The nanobody in this tutorial covers a patch of a PqqD family lasso peptide biosynthesis chaperone from Oscillatoriales, where a tyrosine-bearing strand and its flanking loops lie beside a helix. Every structure here is a model, and computation alone decides whether a change strengthens, weakens or preserves binding.

Target sequence: MITQQSVVTIAPDRLASELEGEMVVLDLKSGAYYGLNEVGTDIWKAIEEPKSVSEVIEIVVTKYDVEKEQCKQDTIALLQELEATGLIEVKDAAMA

Starting nanobody: EVQLVESGGGLVQAGGSLRLSCVASGIDELPPSMAWYRQPPGNERDWVATIGLAITAYADSVKGRFTVSRDNAKNTLYLQMNSLEPEDTATYYCWDEYREIWGQGTLVTVSS

The predicted pose of the binder on its target:
């Protein structure tokens, strides 16, 4: 379950290349081929270093000039999609 | 009543391109995730591509040649098909996963 304190990172074994402003990602294990839209590309680039979900939300809010609560909900939905697809990993903020 | 109507199919020679459209009516906006499937003559319906909120995903057989996209203002899903091969011959359907509805299909025939 993703929370604002969760930390997101790019999943291992992915090759990514940007083509005309949109990221293209290859899953080396499965050979699956993914494209990311403009928002997805921005998120991907932002989490090349691990970031909290709250940090990702702030990046999106700043760039896209949307209401903060709407942006939070939309960003969490996007991150859930990326996690479900296997493109990112999500870790709880509670570190041991 | 929600309906999906595909268009843009036709006869094209190998190496050619087509752009398919799927217009959704009876709703204000496309659902977060939609997909294209195709059914070759005499075969089962196969997954082709999915578009979500941030991602697109493609079957191995079409990667690099097909591009799925959407225009939410027009409630329209697109499939750009390049470098078509005879094996791409099929009836193409759009799929709304949340409502579990199919379009009526549009026939694509790729000749050698």
């Amino acid at each position: 379950m993703i929370t604002q304190q969760s930390v997101v990172t790019i999943a291992p074994d992915r090759l990514a290349s940007e083509l005309e402003g949109e990221m293209v990602v290859l899953d080396l294990k499965s050979g699956a081929y993914y494209g990311l839209n403009e928002v997805g590309t921005d998120i991907w680039k932002a989490i090349e270093e691990p970031k909290s979900v709250s940090e990702v939300i702030e990046i999106v809010v700043t760039k896209y000039d949307v209401e903060k609560e709407q942006c939070k909900q939309d960003t969490i939905a996007l991150l859930q999609e990326l996690e479900a697809t296997g493109l990112i990993e999500v870790k709880d903020a509670a570190m041991a | 009543e929600v309906q999906l109507v595909e268009s843009g199919g036709g006869l094209v020679q190998a190496g050619g391109s087509l752009r398919l459209s799927c217009v959704a009516s009876g709703i204000d906006e496309l659902p977060p995730s939609m997909a294209w499937y195709r059914q070759p003559p005499g075969n089962e319906r196969d997954w082709v591509a999915t578009i979500g909120l941030a991602i697109t995903a493609y079957a191995d057989s079409v990667k690099g040649r097909f591009t799925v996209s959407r225009d939410n203002a027009k409630n329209t899903l697109y499939l750009q098909m390049n470098s078509l091969e005879p094996e791409d011959t099929a009836t193409y359907y759009c799929w709304d996963e949340y409502r579990e509805i199919w379009g009526q299909g549009t026939l694509v025939t790729v000749s050698s």

Residues are numbered sequentially along each chain, not by an antibody scheme. The target's patch includes the strand from Gly31 to Leu36, the loop residue Asn37, and Leu78, Glu81, Leu82 and Thr85 on the helix. Changes are always in the nanobody, and each mutant is compared with the working design, the best so far. Initially that is the starting nanobody, which the modelling cannot place reliably on the target.

Problem: What happens when the nanobody's CDR2 loop receives Leu53Phe/Thr56Ser/Ala57Asp/Tyr58Arg?

Solution: The mutant is expected to be a weaker binder and is dropped. It gains two charges and moves an aromatic ring from position 58 to 53, but with no dependable placement before or after, contacts cannot explain the loss.

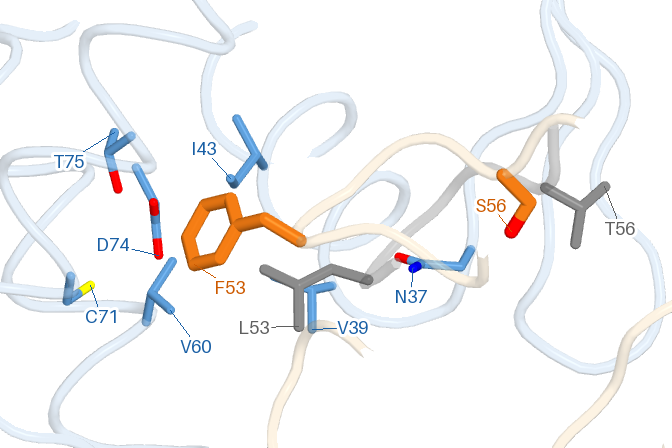
Leu53Phe and Thr56Ser near target Asn37, Val39 and Asp74, with the old binder laid onto the new pose; old side chains are gray, new ones orange and target residues blue. Dashes in these pictures mark polar contacts in a single prediction; the discussion ignores those that don't recur across predictions.

Problem: How does Gly52Asp/Tyr58Ala, also in CDR2, compare with the working design?

Solution: The modelled interaction gets weaker. A flexible glycine becomes an acid and a large ring shrinks to a methyl group. Either could matter, and the binding geometry remains uncertain.

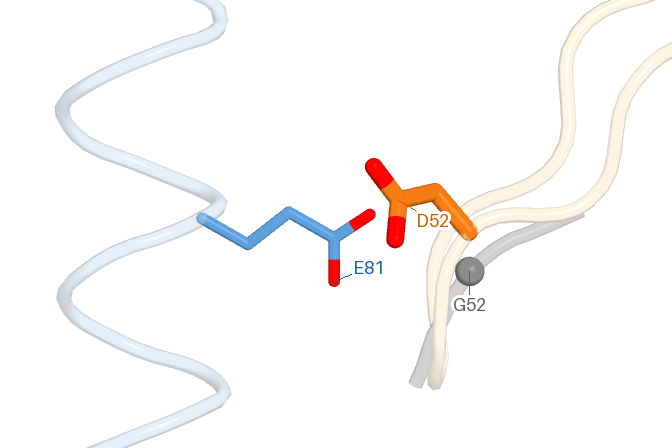
Gly52Asp shown with target Glu81.

Problem: What is the effect of Ala54Met/Ile55Leu/Thr56Asp/Tyr58Gly?

Solution: This mutant is also expected to bind more weakly. It enlarges residue 54, reshapes 55, charges 56 and removes the side chain at 58, without settling into a credible complex.

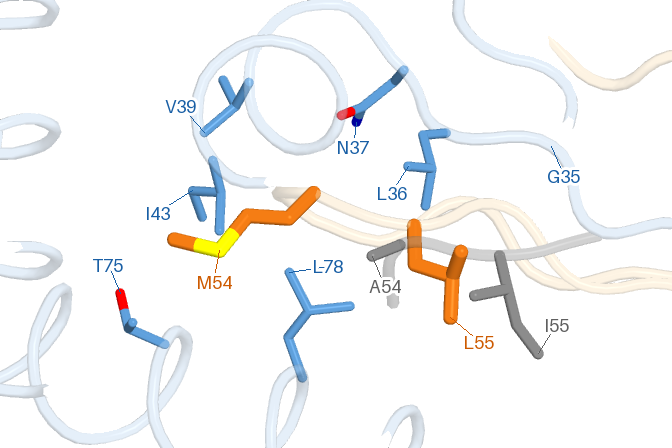
Ala54Met and Ile55Leu beside target Leu36, Asn37 and Leu78.

Problem: How does the loop respond to Ala54Tyr/Tyr58Pro?

Solution: A weaker binder is predicted. Tyrosine needs far more room than alanine, and proline removes a backbone NH that could donate a hydrogen bond. Both are plausible costs, though no trustworthy contacts are available to check them.

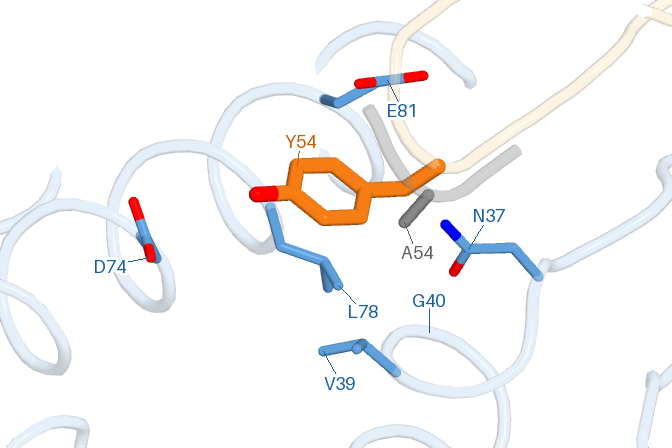
Ala54Tyr with target Asn37, Val39, Leu78 and Glu81.

Problem: What does the all-aromatic set Gly52Tyr/Leu53Tyr/Thr56Phe/Tyr58Phe do?

Solution: It weakens the modelled interaction. Rings offer broad surfaces for burial, but only where there is matching space, and this combination finds no convincing fit.

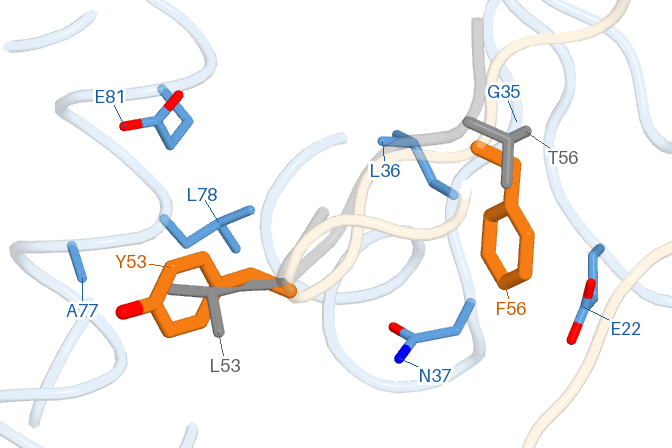
Thr56Phe and Leu53Tyr near target Gly35, Asn37 and Glu81.

Problem: What follows from Leu53Ala alone?

Solution: Predicted binding is about the same, so the working design is unchanged. A contact can now be described, however: the backbone of Ala53 hydrogen-bonds to the target's Glu81. That bond needs no particular side chain, and the leucine appears dispensable here.

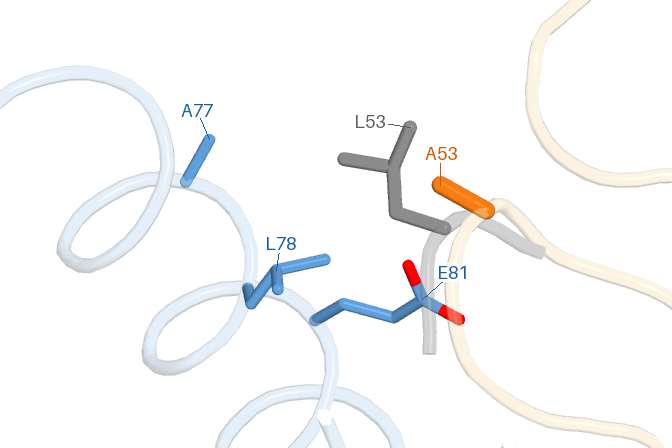
Leu53Ala next to target Ala77, Leu78 and Glu81.

Problem: How does Leu53Phe/Thr56His/Ala57Tyr/Tyr58Met fare?

Solution: It is expected to be a weaker binder. Three positions gain rings while position 58 loses one, and the placement is still too doubtful to single out a cause.

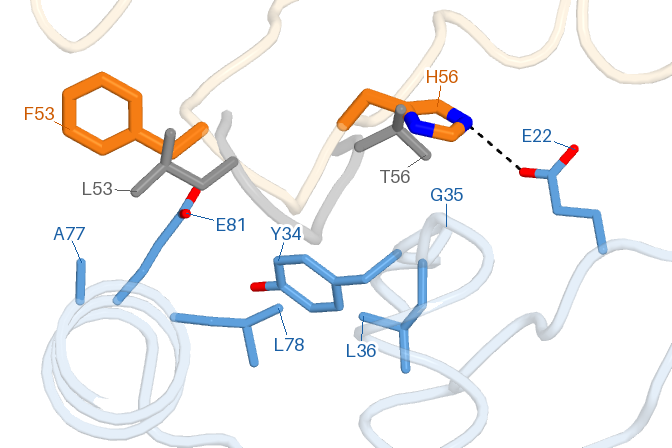
Leu53Phe and Thr56His with target Tyr34, Gly35 and Glu81.

Problem: What comes of Gly52Leu/Ile55Gln?

Solution: The modelled interaction weakens. The pair adds a branched hydrocarbon at 52 and replaces one at 55 with a polar amide. Neither residue has a reliable partner on the target.

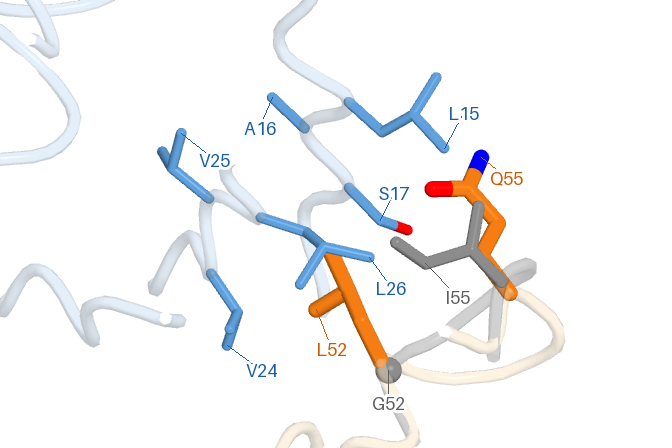
Ile55Gln and Gly52Leu near target Leu15, Val24 and Leu26, with the old binder laid onto the new pose.

Problem: What is the result of Gly52Ala/Leu53Phe?

Solution: Again a weaker binder is expected, with no secure docking. Every mutant with Phe53 has lost ground so far, but always alongside other changes, so the case against it is circumstantial.

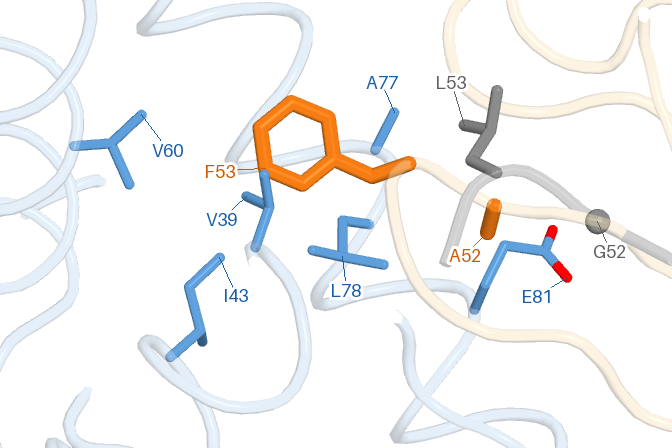
Leu53Phe and Gly52Ala with target Val39, Leu78 and Glu81.

Problem: How does the working design take Ile55Val/Tyr58Phe?

Solution: The modelled interaction is essentially unchanged, and the pair is not adopted. Losing a carbon at 55 and a hydroxyl at 58 preserves much of each residue's character, and the nanobody's position stays unresolved.

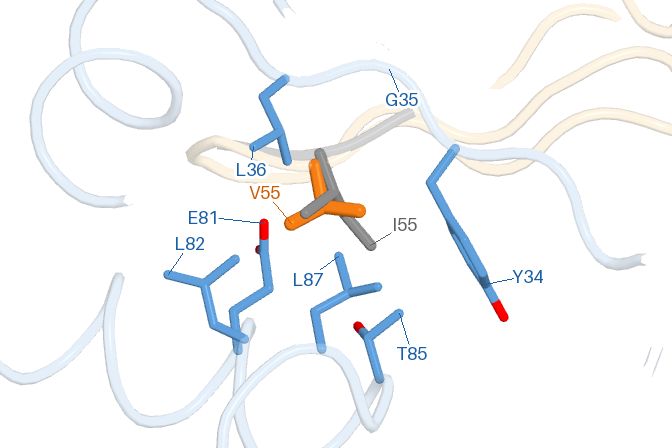
Ile55Val among target Tyr34, Leu36, Leu82 and Thr85.

Problem: What about Gly52Ala/Thr56Val?

Solution: Binding is predicted to be weaker. Alanine restricts the backbone more than glycine, and valine keeps threonine's shape without its hydroxyl. No firm contacts show which matters.

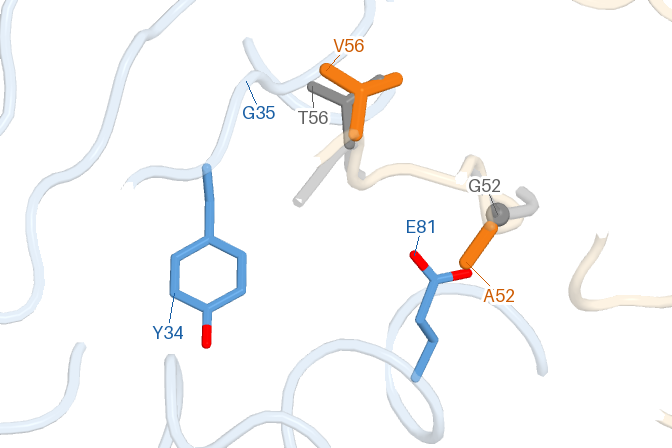
Thr56Val and Gly52Ala near target Tyr34, Gly35 and Glu81.

Problem: What does Ile55Asn do by itself?

Solution: It gives what is expected to be a weaker binder. The placement remains uncertain, but this time the loss belongs to one change. Together with the Gln55 mutant, it suggests that position 55 prefers a nonpolar side chain.

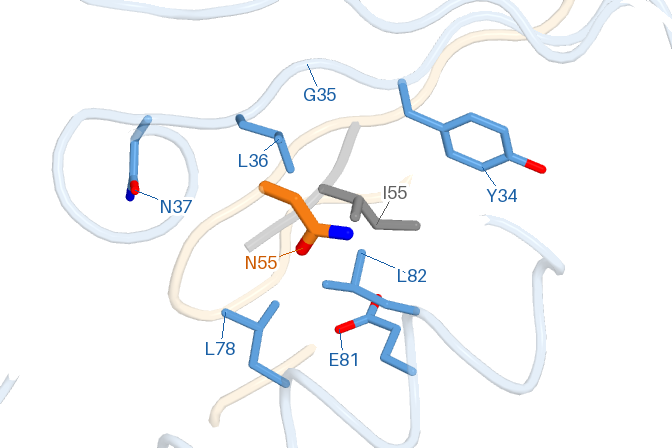
Ile55Asn with target Leu36, Leu78, Glu81 and Leu82.

Problem: What does Gly52Met do by itself?

Solution: The modelled interaction gets stronger, and this mutant becomes the working design. The nanobody now has a credible placement, with Met52 resting against Glu81 and Thr85 on the target's helix. Glycine has no side chain to offer, whereas a long, flexible methionine can probably mould itself to the helix surface. Earlier replacements at 52 all came with other changes, so they do not show that only methionine would serve.

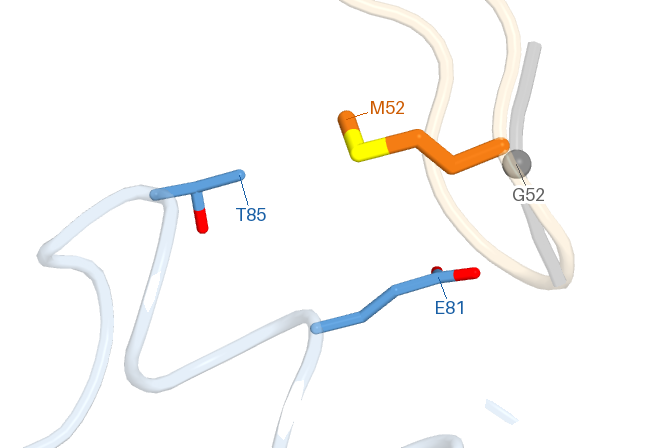
Gly52Met beside target Glu81 and Thr85.

Problem: With Met52 in place, what is the effect of Leu53Asp/Ile55Arg?

Solution: The mutant is expected to be a much weaker binder and is discarded. In the working design, Leu53 lies against the target's Leu78 and Glu81, with its backbone hydrogen-bonded to Asn37 and Glu81. Ile55 nestles among the target's Tyr34, Leu36, Glu81 and Leu82. After the changes, no reliable arrangement remains. Asp53 may be repelled by Glu81, and Arg55 would bring a charge into largely hydrophobic surroundings, but their effects cannot be separated.

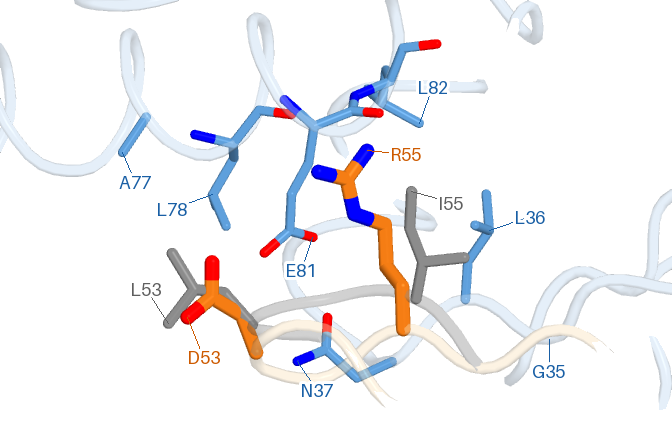
Ile55Arg and Leu53Asp near target Leu36, Glu81 and Leu82, with the mutant laid onto the earlier design's pose.

Problem: How does Leu53Asn/Ala57Gly affect the working design?

Solution: The modelled interaction becomes much stronger, and both changes are carried forward. Asn53 keeps the backbone bond to the target's Glu81 but gives up the bond to Asn37 and the leucine's packing. Where Ala57 leaned on the target's Tyr34, Gly57 only grazes Tyr33 and Tyr34. Elsewhere, the nanobody's framework residue Trp47 gains contact with the target's Ala32.

The changed residues thus touch less, and their own contacts do not explain the gain. Perhaps the loop relaxes and lets the framework sit closer. Neither change can take the credit alone.

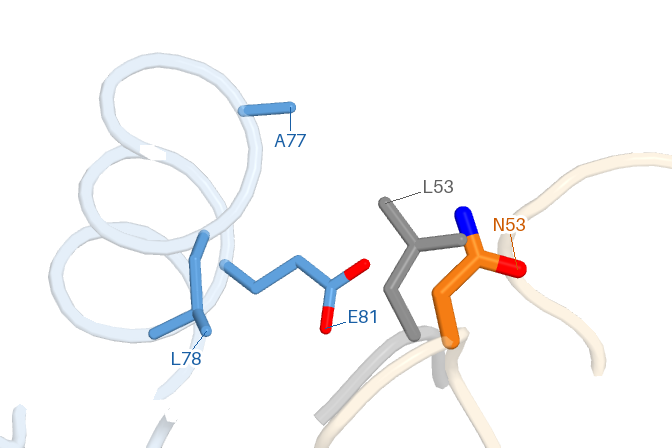
Leu53Asn with target Ala77, Leu78 and Glu81.

Problem: Starting from this working design, what does Ala54Asn/Ile55Val do?

Solution: A far weaker binder is expected, so the pair is set aside. Ala54 touches the target's Leu78, while its backbone hydrogen-bonds to Glu81 and to the backbone of Asn37. Ile55 reaches the target's Tyr34, Leu36, Glu81, Leu82 and Thr85. The mutant can no longer be placed with confidence. Valine may fill that space less well, or asparagine may be hard to accommodate with the rest of the loop as it stands.

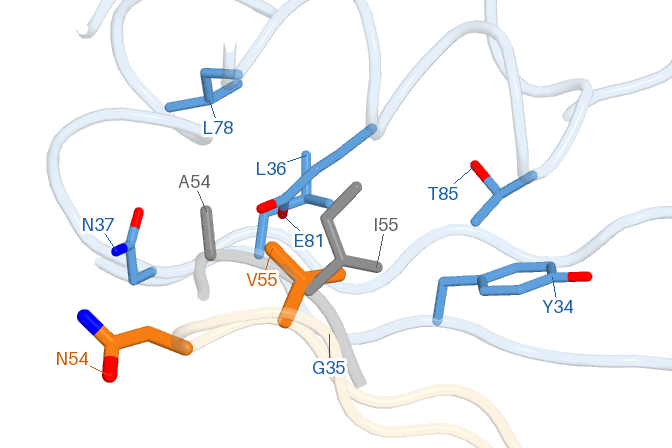
Ile55Val and Ala54Asn near target Leu36, Asn37 and Glu81, with the mutant laid onto the earlier design's pose.

Problem: What happens with Met52Glu/Ala54Ile/Ile55Val/Gly57Glu?

Solution: The modelled interaction gets far weaker, the docking becomes unreliable, and the working design stands. Glu52 puts an acid where methionine touched the target's Glu81, which may cause repulsion. Ile54 adds bulk near the target's Asn37 and Leu78, Val55 shortens a well-packed side chain, and Glu57 adds a charge near the target's Tyr33 and Tyr34. Any of these could contribute.

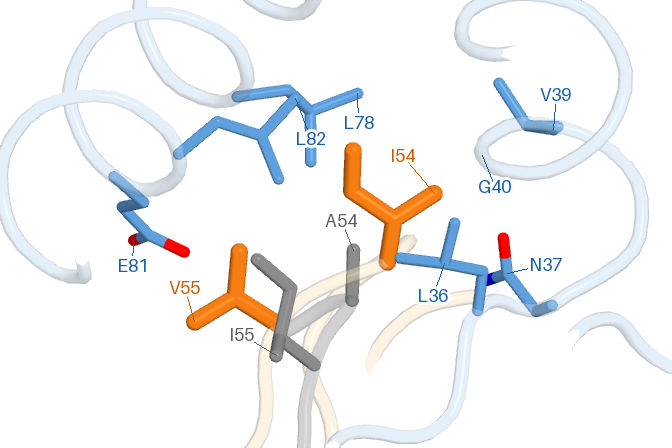
Ala54Ile and Ile55Val with target Asn37, Leu78, Glu81 and Leu82.

Problem: What is the outcome of Ala54Asn/Ile55Val/Thr56Tyr/Tyr98Glu, which spans CDR2 and CDR3?

Solution: This mutant is expected to be a stronger binder and becomes the working design. Asn54 retains the alanine's backbone bonds and contact with Leu78, while its amide hydrogen-bonds to the target's Asn37 and Glu81 and fits snugly against both. Val55 loses the isoleucine's broad packing but makes a backbone hydrogen bond to Glu81. Tyr56 keeps the threonine's backbone pairing with the target's Gly35 and also lies against that residue, whose lack of a side chain plausibly leaves room for a ring. Position 98 has no lasting target contact as either tyrosine or glutamate.

Ala54Asn/Ile55Val alone sharply weakened predicted binding, so the reversal depends on Thr56Tyr, Tyr98Glu or both. The contacts point toward Tyr56, but no mutant isolates it.

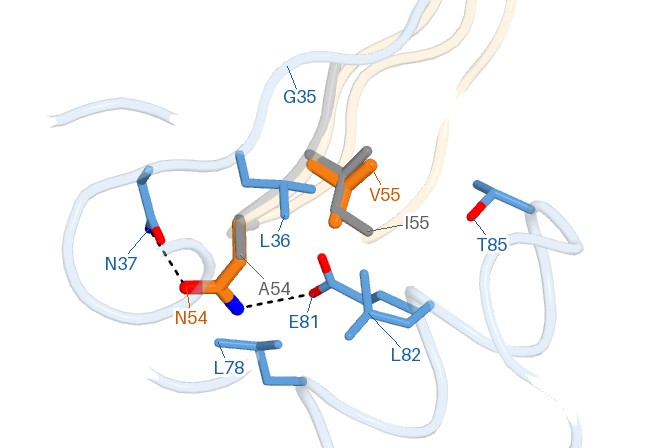
Ala54Asn and Ile55Val with target Gly35, Asn37, Leu78 and Glu81.

The best design overall carries Gly52Met/Leu53Asn/Ala54Asn/Ile55Val/Thr56Tyr/Ala57Gly/Tyr98Glu. It has a confidently modelled interface and is expected to be a far stronger binder than the starting nanobody.

Final nanobody: EVQLVESGGGLVQAGGSLRLSCVASGIDELPPSMAWYRQPPGNERDWVATIMNNVYGYADSVKGRFTVSRDNAKNTLYLQMNSLEPEDTATYYCWDEEREIWGQGTLVTVSS

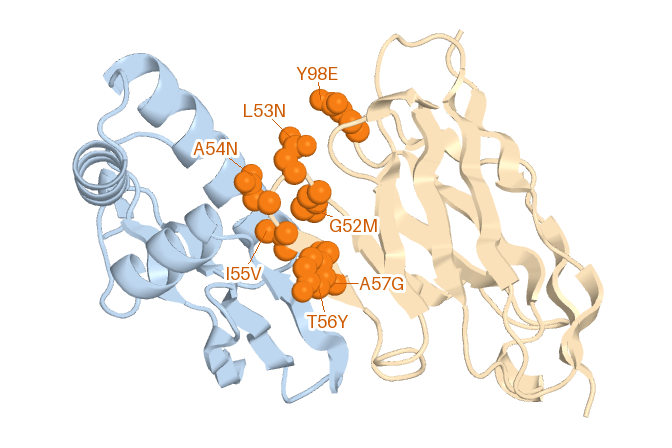
The whole final complex, with the target in pale blue, the binder in pale orange and side chains that differ from the start as orange spheres.

For this target, the predictions favor a CDR2 loop that pairs with the strand and reaches across to the helix. The backbones of nanobody residues 54, 56 and 58 bond to those of the target's Asn37, Gly35 and Tyr33, while the backbone from 53 to 55 bonds to Glu81. The framework extends the interface: Trp47 covers the target's Ala32 and Tyr34, Asp60 touches Gly31, and Lys63 bonds to the Gly31 backbone and rests against Tyr33.

Among side chains, the models favor a flexible, nonpolar methionine at 52, the one gain traced to a single change. They favor neutral asparagine at 53 together with glycine at 57. Position 55 appears to need a branched hydrocarbon, and valine there with a hydrogen-bonding asparagine at 54 is favored only in the company of Tyr56 and Glu98. Tyrosine at 58, which lies against the target's Tyr33, is worth keeping.

The predictions argue against polar or charged residues at 55 and, more tentatively, against acids at 52 or 53 near the target's Glu81, rings at 53, large hydrophobic groups at 54, and proline at 58, which would likely disrupt the strand pairing. Most of these cautions come from combined changes, and a pair that lowers predicted binding in one setting can be part of a gain in another.